Student: The target is a tetratricopeptide repeat protein, possibly just one domain of it, and the site spans helices and their neighbouring loops. The binder is a nanobody.

Target sequence: MTTTTDPKFPDVEVQLTGEDGNAFFIVARVRKALERAGHREEAKQFFDQALKGTYDELIQTCMEWVTVH

Starting nanobody: QVQLVESGGGSVQAGGSLRLSCAASGSTDSILVMGWFRQAPGKEREGVAALLRKINYPYYANSVKGRFTVSLDNAKNTVYLQMNSLKPEDTALYYCAAGEEVSEYALDPRDFAYWGQGTQVTVSA

Co-folded model of the target and the binder:
């Protein structure tokens, strides 16, 4: 079992290593990365999905959508 | 179209505790973040704490971390600020704020569209 099932946008890369795990920081940065790559509607969908549950589910959603370092 | 009403302010001695409440009413479905800011006389307004509403995730200014706790009662649309180990420098007018935006900095006032009138907290030495 791996976390490496291809994310929806594997060429969108987000650096989160070394960050303090701040959910505000994480969700805003991923949304911005999707928008800068031209995926504006998908960024809205990501944002809505990431903020539905728990912190762990937010992290999981990020990994399902973009390449996280 | 969102109204915020703070309560719970007052005067206490240093080392004491207070609990602030902020009841939100109106069209609250789009609110993503609720938080607390404060302004002391002659100083700039500063962020105290914020909470991502849907996932119940808090963020605190370094000056209050470990002493203050923000929490939410979703059923009542009410955010609380529990303030322990109060110091004279915590004396300020405390504002409840709510926003429909989230940016990388949790305590950015530009993300907060709705503001209460404020409740005074005074901490005596």
């Amino acid at each position: 079992m791996t976390t490496t099932t291809d994310p929806k946008f594997p060429d969108v890369e987000v650096q989160l290593t070394g960050e303090d795990g701040n959910a505000f920081f994480i969700v805003a940065r991923v949304r911005k990365a999707l928008e800068r790559a031209g995926h504006r509607e998908e960024a809205k969908q990501f944002f809505d999905q990431a903020l539905k549950g728990t912190y762990d589910e937010l992290i999981q959603t990020c990994m399902e959508w973009v390449t996280v370092h | 179209q969102v109204q915020l009403v703070e309560s719970g302010g007052g005067s206490v001695q240093a080392g004491g505790s207070l609990r602030l409440s902020c009841a939100a009413s109106g069209s609250t479905d789009s609110i993503l973040v609720m938080g607390w800011f404060r302004q002391a006389p002659g100083k700039e307004r500063e962020g105290v704490a914020a909470l991502l509403r849907k996932i119940n995730y808090p963020y605190y200014a370094n000056s209050v971390k470990g002493r203050f706790t923000v929490s939410l009662d979703n059923a009542k649309n009410t955010v609380y600020l529990q303030m322990n180990s109060l110091k004279p420098e915590d004396t300020a007018l405390y504002y409840c704020a709510a926003g429909e935006e989230v940016s990388e900095y949790a305590l950015d006032p530009r993300d907060f569209a709705y503001w209460g009138q404020g409740t005074q907290v005074t901490v005596s030495a």

Tutor: Every structure and outcome here is a computed prediction, plausible but not checked by experiment. Numbering runs sequentially along each chain, without an antibody scheme. Each round makes substitutions in the best binder so far, called the reference.

Student: Binder Val33 in CDR1 and Ala106 in CDR3 both rest against target Phe24. How would binding shift with p.Val33Ile + p.Ala106Leu?

Tutor: It would likely weaken greatly. The model finds no reliable placement for the binder. Both side chains grow, so crowding at target Phe24 is plausible, though either could be responsible.

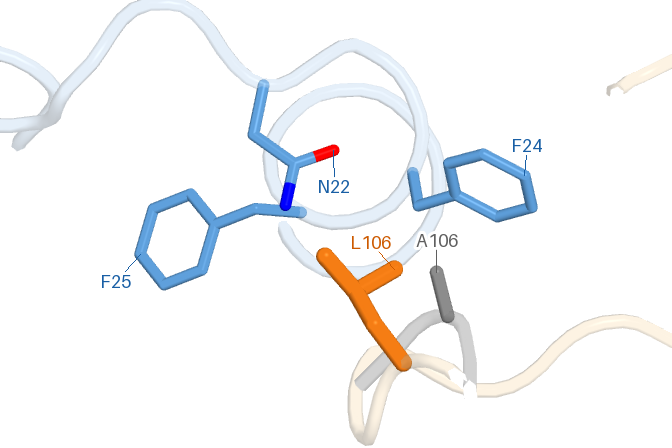
The p.Ala106Leu substitution is overlaid on the reference pose near target Asn22, Phe24 and Phe25, with the old side chain gray, the new one orange and target residues blue. Dashes in these pictures mark polar contacts in a single prediction; only those that persist from model to model count as bonds in the text.

Student: Binder Leu52 in CDR2 touches target Ala23 and Phe24, while Glu104 in CDR3 meets target Phe25 and forms a salt bridge with Arg29. How does p.Leu52Trp + p.Glu104Ile look?

Tutor: Very poor; predicted binding deteriorates sharply, and no dependable complex emerges. Isoleucine cannot form the salt bridge, and tryptophan may be too bulky.

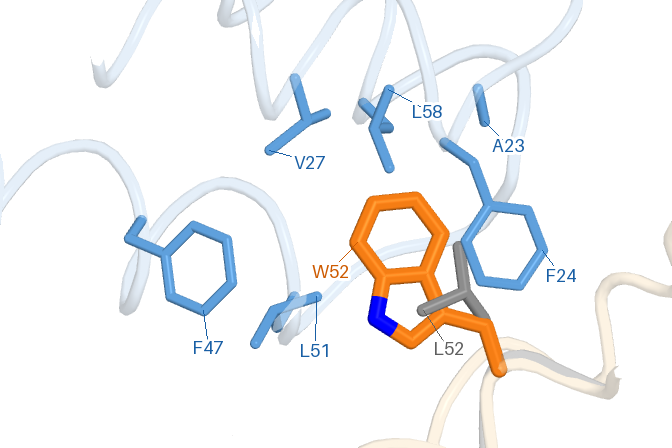
The p.Leu52Trp substitution is shown among target Ala23, Phe24, Val27, Phe47, Leu51 and Leu58.

Student: Binder Ala50 in CDR2 only grazes target Phe24. Does p.Ala50Tyr improve binding?

Tutor: No, it makes predicted binding far worse, leaving the pose uncertain. A light contact need not mean spare room, and the large ring probably does not fit.

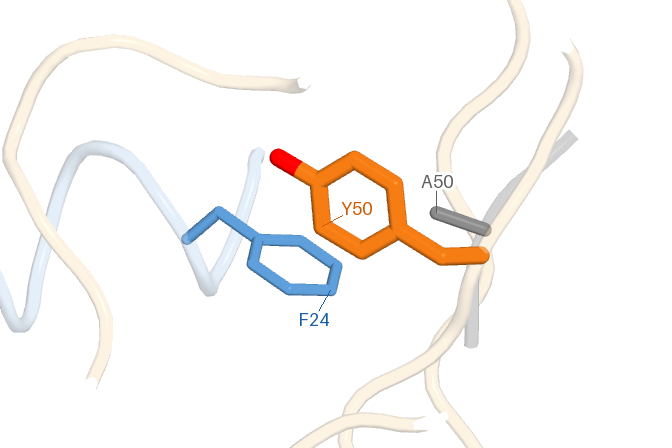
The p.Ala50Tyr substitution is shown beside target Phe24.

Student: In CDR2, Ile55 lies against target Leu51, Gly53 and Thr54, and binder Tyr59 against target Asn22 and Phe24. Does p.Ile55Thr + p.Tyr59Ser tighten or loosen the modelled complex?

Tutor: It loosens it. Binder Thr55 gains a backbone hydrogen bond with target Gly53 but leaves target Leu51, and binder Ser59 loses target Asn22. New contacts elsewhere, including a salt bridge from binder Glu101 to target Arg31, apparently cannot repay the lost packing.

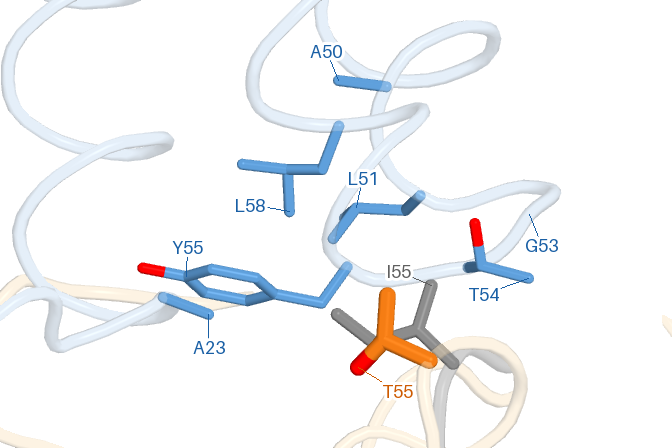
The p.Ile55Thr substitution is shown near target Leu51, Gly53, Thr54 and Tyr55.

Student: Binder Asp111 in CDR3 has no lasting contact with the target. Would p.Asp111Asn be an upgrade?

Tutor: Yes, a predicted upgrade, and it becomes the reference. The asparagine makes no lasting contact either, so the contacts do not explain why removing this charge helps.

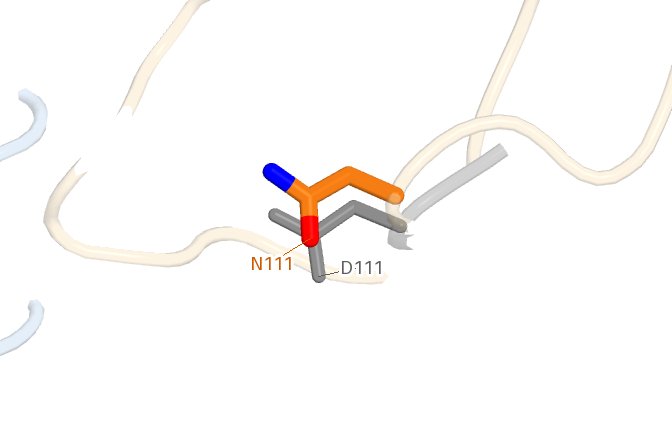
The p.Asp111Asn substitution is shown with no target residue close enough to draw.

Student: Binder Val33 meets target Phe24, and binder Ile55 meets target Leu51, Gly53 and Thr54. Good or bad for binding: p.Val33Ile + p.Ile55Gly?

Tutor: Very bad, in the prediction. Binder Ile33 still meets target Phe24, but the glycine scarcely reaches target Leu51. Binder Tyr57 trades contacts with target Gly21, Asn22 and Phe24 for Leu51 and Gly53, perhaps shifting toward the space the old isoleucine vacates.

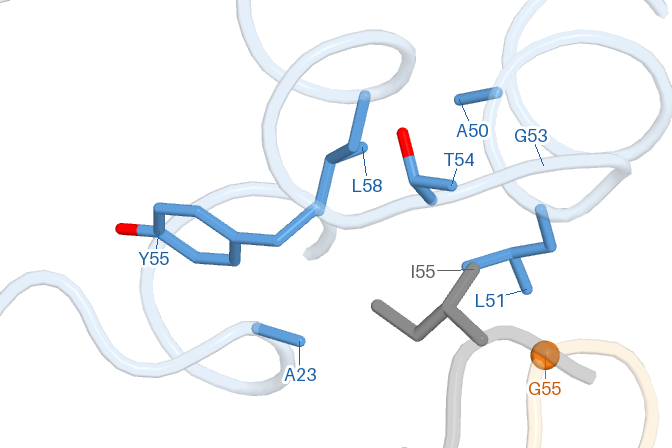
The p.Ile55Gly substitution is shown near target Leu51, Gly53 and Thr54.

Student: Binder Val33 still rests on target Phe24, while Pro58 in CDR2 has no stable target contact. How would binding shift with p.Val33Thr + p.Pro58Ala?

Tutor: It would probably strengthen, and both join the reference. Binder Thr33 only brushes target Phe24 and the alanine gains no partner, so the contacts offer no explanation. Threonine is about valine's size, and replacing proline may relax the loop, but neither earns separate credit.

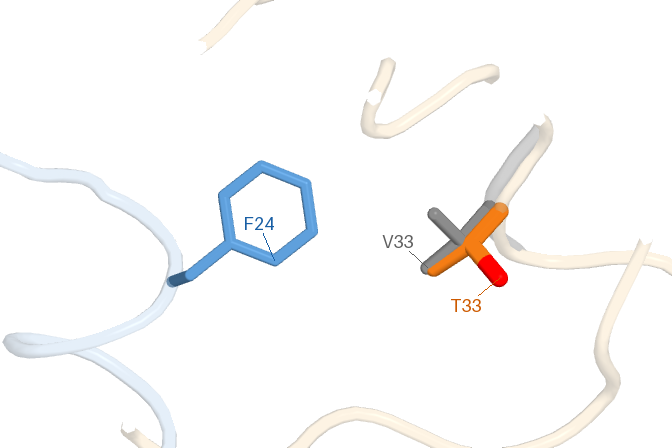
The p.Val33Thr substitution is shown beside target Phe24.

Student: Binder Leu32 in CDR1 leans on target Phe47, and Ser103 in CDR3 skims target Phe24 and Ala28. How does p.Leu32Ile + p.Ser103Lys look?

Tutor: Poor; modelled binding deteriorates. Both positions keep their contacts, but binder Val102 loses a backbone hydrogen bond to target Arg31. The altered branching or the positive charge near a basic helix might nudge CDR3.

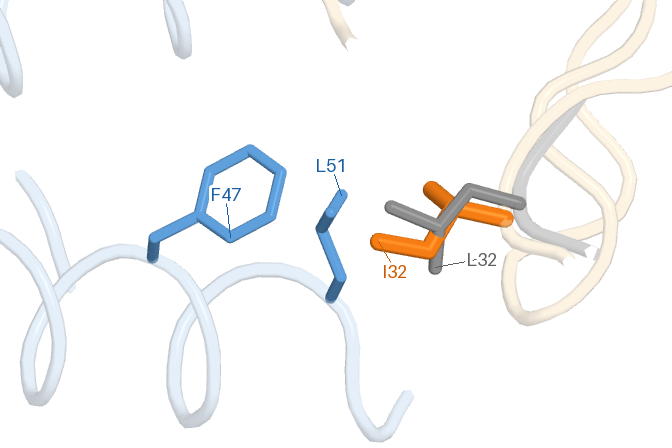
The p.Leu32Ile substitution is shown with target Phe47 and Leu51.

Student: Binder Ile55 covers target Leu51, Gly53 and Thr54. Binder Glu104 now lies along target Phe25, Ala28 and Arg29, keeping its salt bridge. Does p.Ile55Thr + p.Glu104Gly improve binding?

Tutor: No, it is expected to be far worse. Glycine gives up the bridge and nearly all that packing, while threonine meets only target Thr54 and Tyr55. Binder Tyr57 also loses both hydrogen bonds to the target backbone. Two loops seem to lose their grip together.

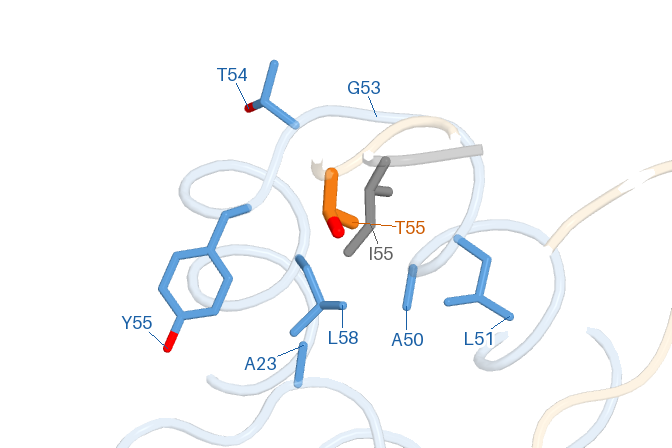
The p.Ile55Thr substitution is shown among target Leu51, Gly53, Thr54 and Tyr55.

Student: The binder's own Leu51, in CDR2, grazes target Phe24, and its Tyr59 covers target Asn22 and Phe24. Does p.Leu51Met + p.Tyr59Asp tighten or loosen the modelled complex?

Tutor: It loosens it. Methionine remains a marginal contact, while aspartate touches target Phe24 and hydrogen-bonds to Asn22. That bond may not cover the cost of putting a charge beside a nonpolar ring.

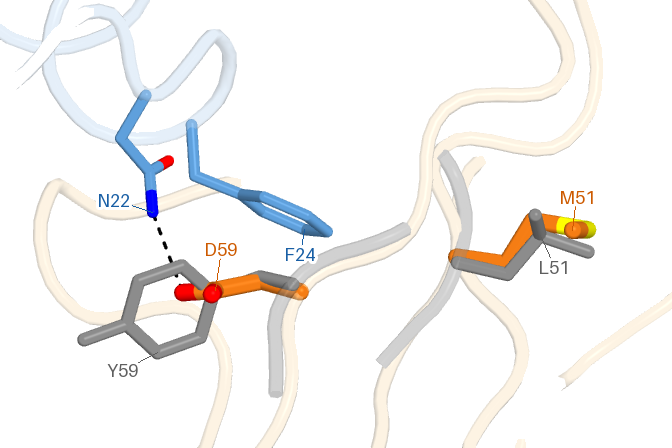
The p.Leu51Met + p.Tyr59Asp substitutions are shown with target Asn22 and Phe24.

Student: Binder Tyr59 contacts target Asn22 and Phe24, and binder Glu104 contacts target Phe25, Ala28 and Arg29. Would p.Tyr59Asn + p.Glu104Trp be an upgrade?

Tutor: No, a large predicted downgrade. Asparagine retains only target Phe24, and tryptophan only target Phe25. Added bulk probably cannot replace the salt bridge, though both substitutions may contribute.

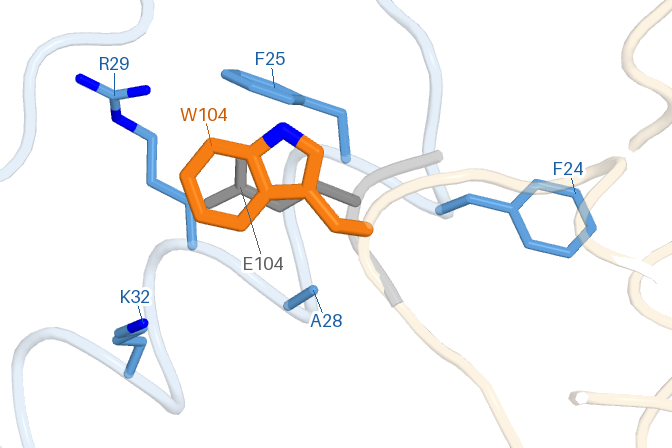
The p.Glu104Trp substitution is shown near target Phe25, Ala28, Arg29 and Lys32.

Student: Take binder Tyr59 alone, against target Asn22 and Phe24. Good or bad: p.Tyr59Leu?

Tutor: Neither; predicted binding is about the same, so the reference stays. Leucine keeps both contacts, and binder Lys54 picks up target Leu51. This suggests that hydrophobic packing matters here more than tyrosine's ring or hydroxyl.

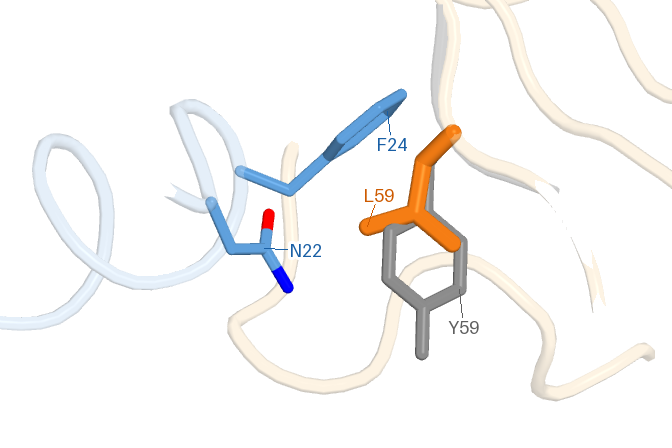
The p.Tyr59Leu substitution is shown beside target Asn22 and Phe24.

Student: Binder Glu104 pairs with target Arg29, and binder Ala106 abuts target Phe24. How would binding shift with p.Glu104Asp + p.Ala106Leu?

Tutor: It would likely weaken severely, with no trustworthy pose. Aspartate keeps the charge but shortens its reach. The same leucine also accompanies an unresolved pose in the first round, which suggests crowding without proving it.

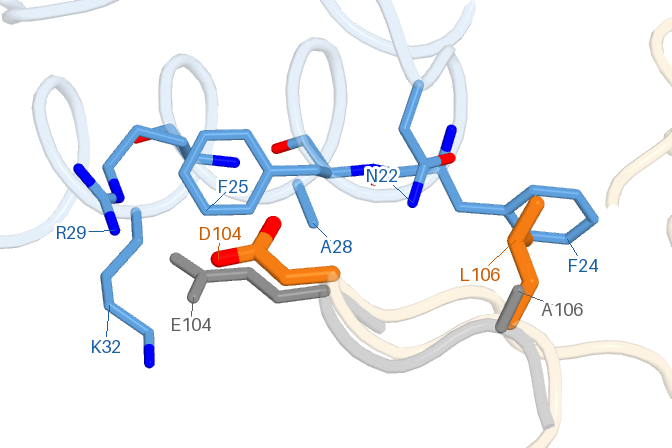
The p.Glu104Asp + p.Ala106Leu substitutions are overlaid on the reference pose near target Phe24, Phe25, Arg29 and Lys32.

Student: Binder Thr33 just brushes target Phe24. How does p.Thr33Trp look?

Tutor: Very poor; computed binding falls steeply, and the binder has no convincing placement. There is probably too little room for tryptophan's double ring.

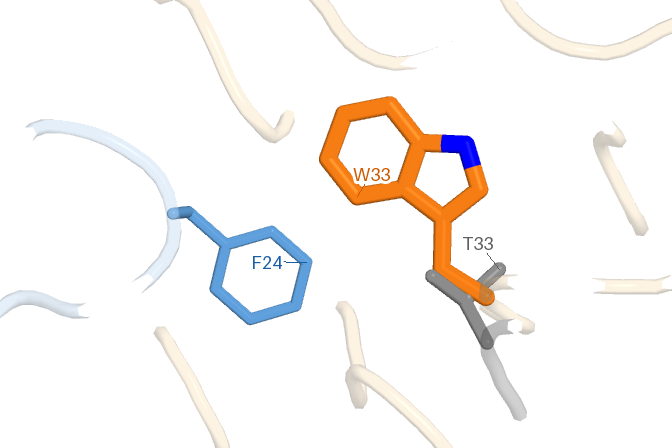
The p.Thr33Trp substitution is shown beside target Phe24.

Student: Binder Tyr57 in CDR2 hydrogen-bonds to the backbone of target Gly21 and Ala23, nestling among target Asn22, Ala23, Phe24 and Tyr55. Binder Leu51 skims target Phe24. Does p.Leu51Trp + p.Tyr57Val improve binding?

Tutor: No, the prediction is far worse. Tryptophan still only skims, valine holds no lasting contact, and binder Glu104 loses packing against target Ala28 and Arg29. Losing tyrosine's reach and hydrogen bonds is the likelier cause, though it is not isolated.

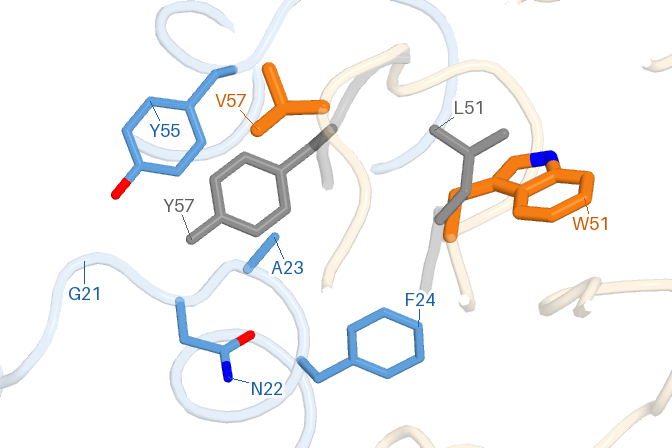
The p.Leu51Trp + p.Tyr57Val substitutions are shown with target Gly21, Asn22, Ala23, Phe24 and Tyr55.

Student: Binder Glu100 and Glu101 in CDR3 have no consistent target partners. Does p.Glu100Leu + p.Glu101Asp tighten or loosen the modelled complex?

Tutor: It tightens it, and both enter the reference. Binder Asp101 forms a salt bridge with target Arg31, while the leucine gains no partner. Binder Thr33 settles against target Phe24, and binder Lys54 against target Leu51. The shorter acid may place its charge better, but the leucine could help indirectly.

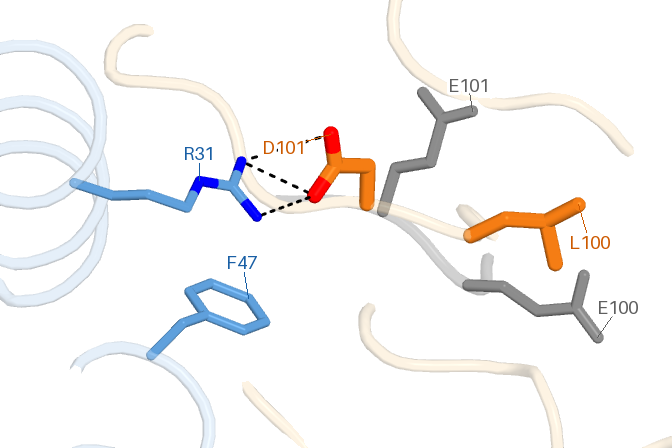
The p.Glu100Leu + p.Glu101Asp substitutions are shown with target Arg31 and Phe47.

Student: Binder Thr33 now presses on target Phe24, and binder Leu52 on target Ala23 and Phe24. Would p.Thr33Val + p.Leu52Phe be an upgrade?

Tutor: No, a predicted downgrade. Valine keeps its contact, and phenylalanine additionally reaches target Val27, Leu51 and Leu58. However, binder Tyr57 loses its hydrogen bond to target Ala23, and binder Ile55 trades target Gly53 for Leu58. The ring may gain contacts by displacing its neighbours.

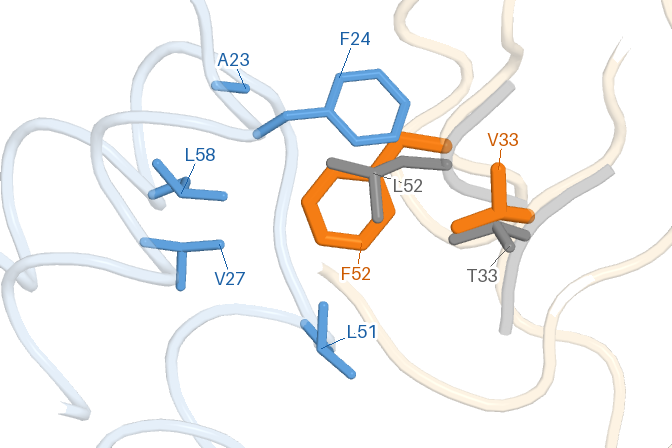
The p.Thr33Val + p.Leu52Phe substitutions are shown among target Ala23, Phe24, Val27, Leu51 and Leu58.

Student: Which design is best overall?

Tutor: The one carrying p.Val33Thr + p.Pro58Ala + p.Glu100Leu + p.Glu101Asp + p.Asp111Asn. It is predicted to bind far better than the start, with a confidently modelled interface.

Final nanobody: QVQLVESGGGSVQAGGSLRLSCAASGSTDSILTMGWFRQAPGKEREGVAALLRKINYAYYANSVKGRFTVSLDNAKNTVYLQMNSLKPEDTALYYCAAGLDVSEYALDPRNFAYWGQGTQVTVSA

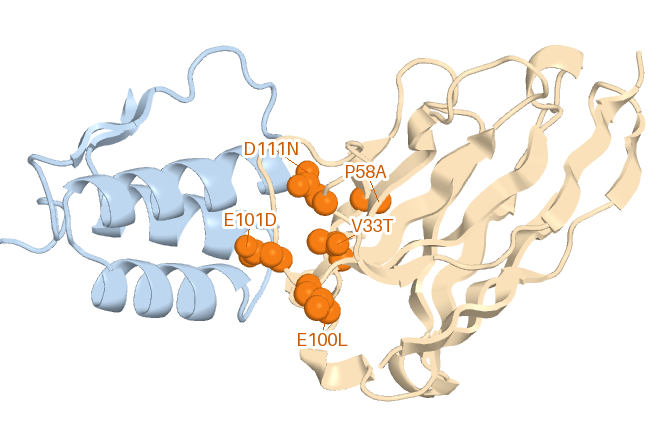
The whole final complex is shown with the target pale blue, the binder pale orange and side chains that differ from the start as orange spheres.

Student: What does this target want from a binder?

Tutor: The predictions favor a close fit around target Phe24, with compact side chains at binder positions 33, 50 and 106, leucine at 52, and tyrosine or leucine at 59. Hydrophobic binder Leu32 and Val102 cover target Phe47, binder Ile55 covers target Leu51, and binder Tyr57 hydrogen-bonds to the target backbone. They also favor acids facing the basic helix: binder Asp101 for target Arg31, and binder Glu104 for target Arg29 and Lys32.

They disfavor large rings at binder positions 33 and 50. With less certainty, because those substitutions come in pairs, they also disfavor enlarging 52 or 106, shrinking 55 or 57, putting a small polar residue at 59, or replacing the glutamate at 104.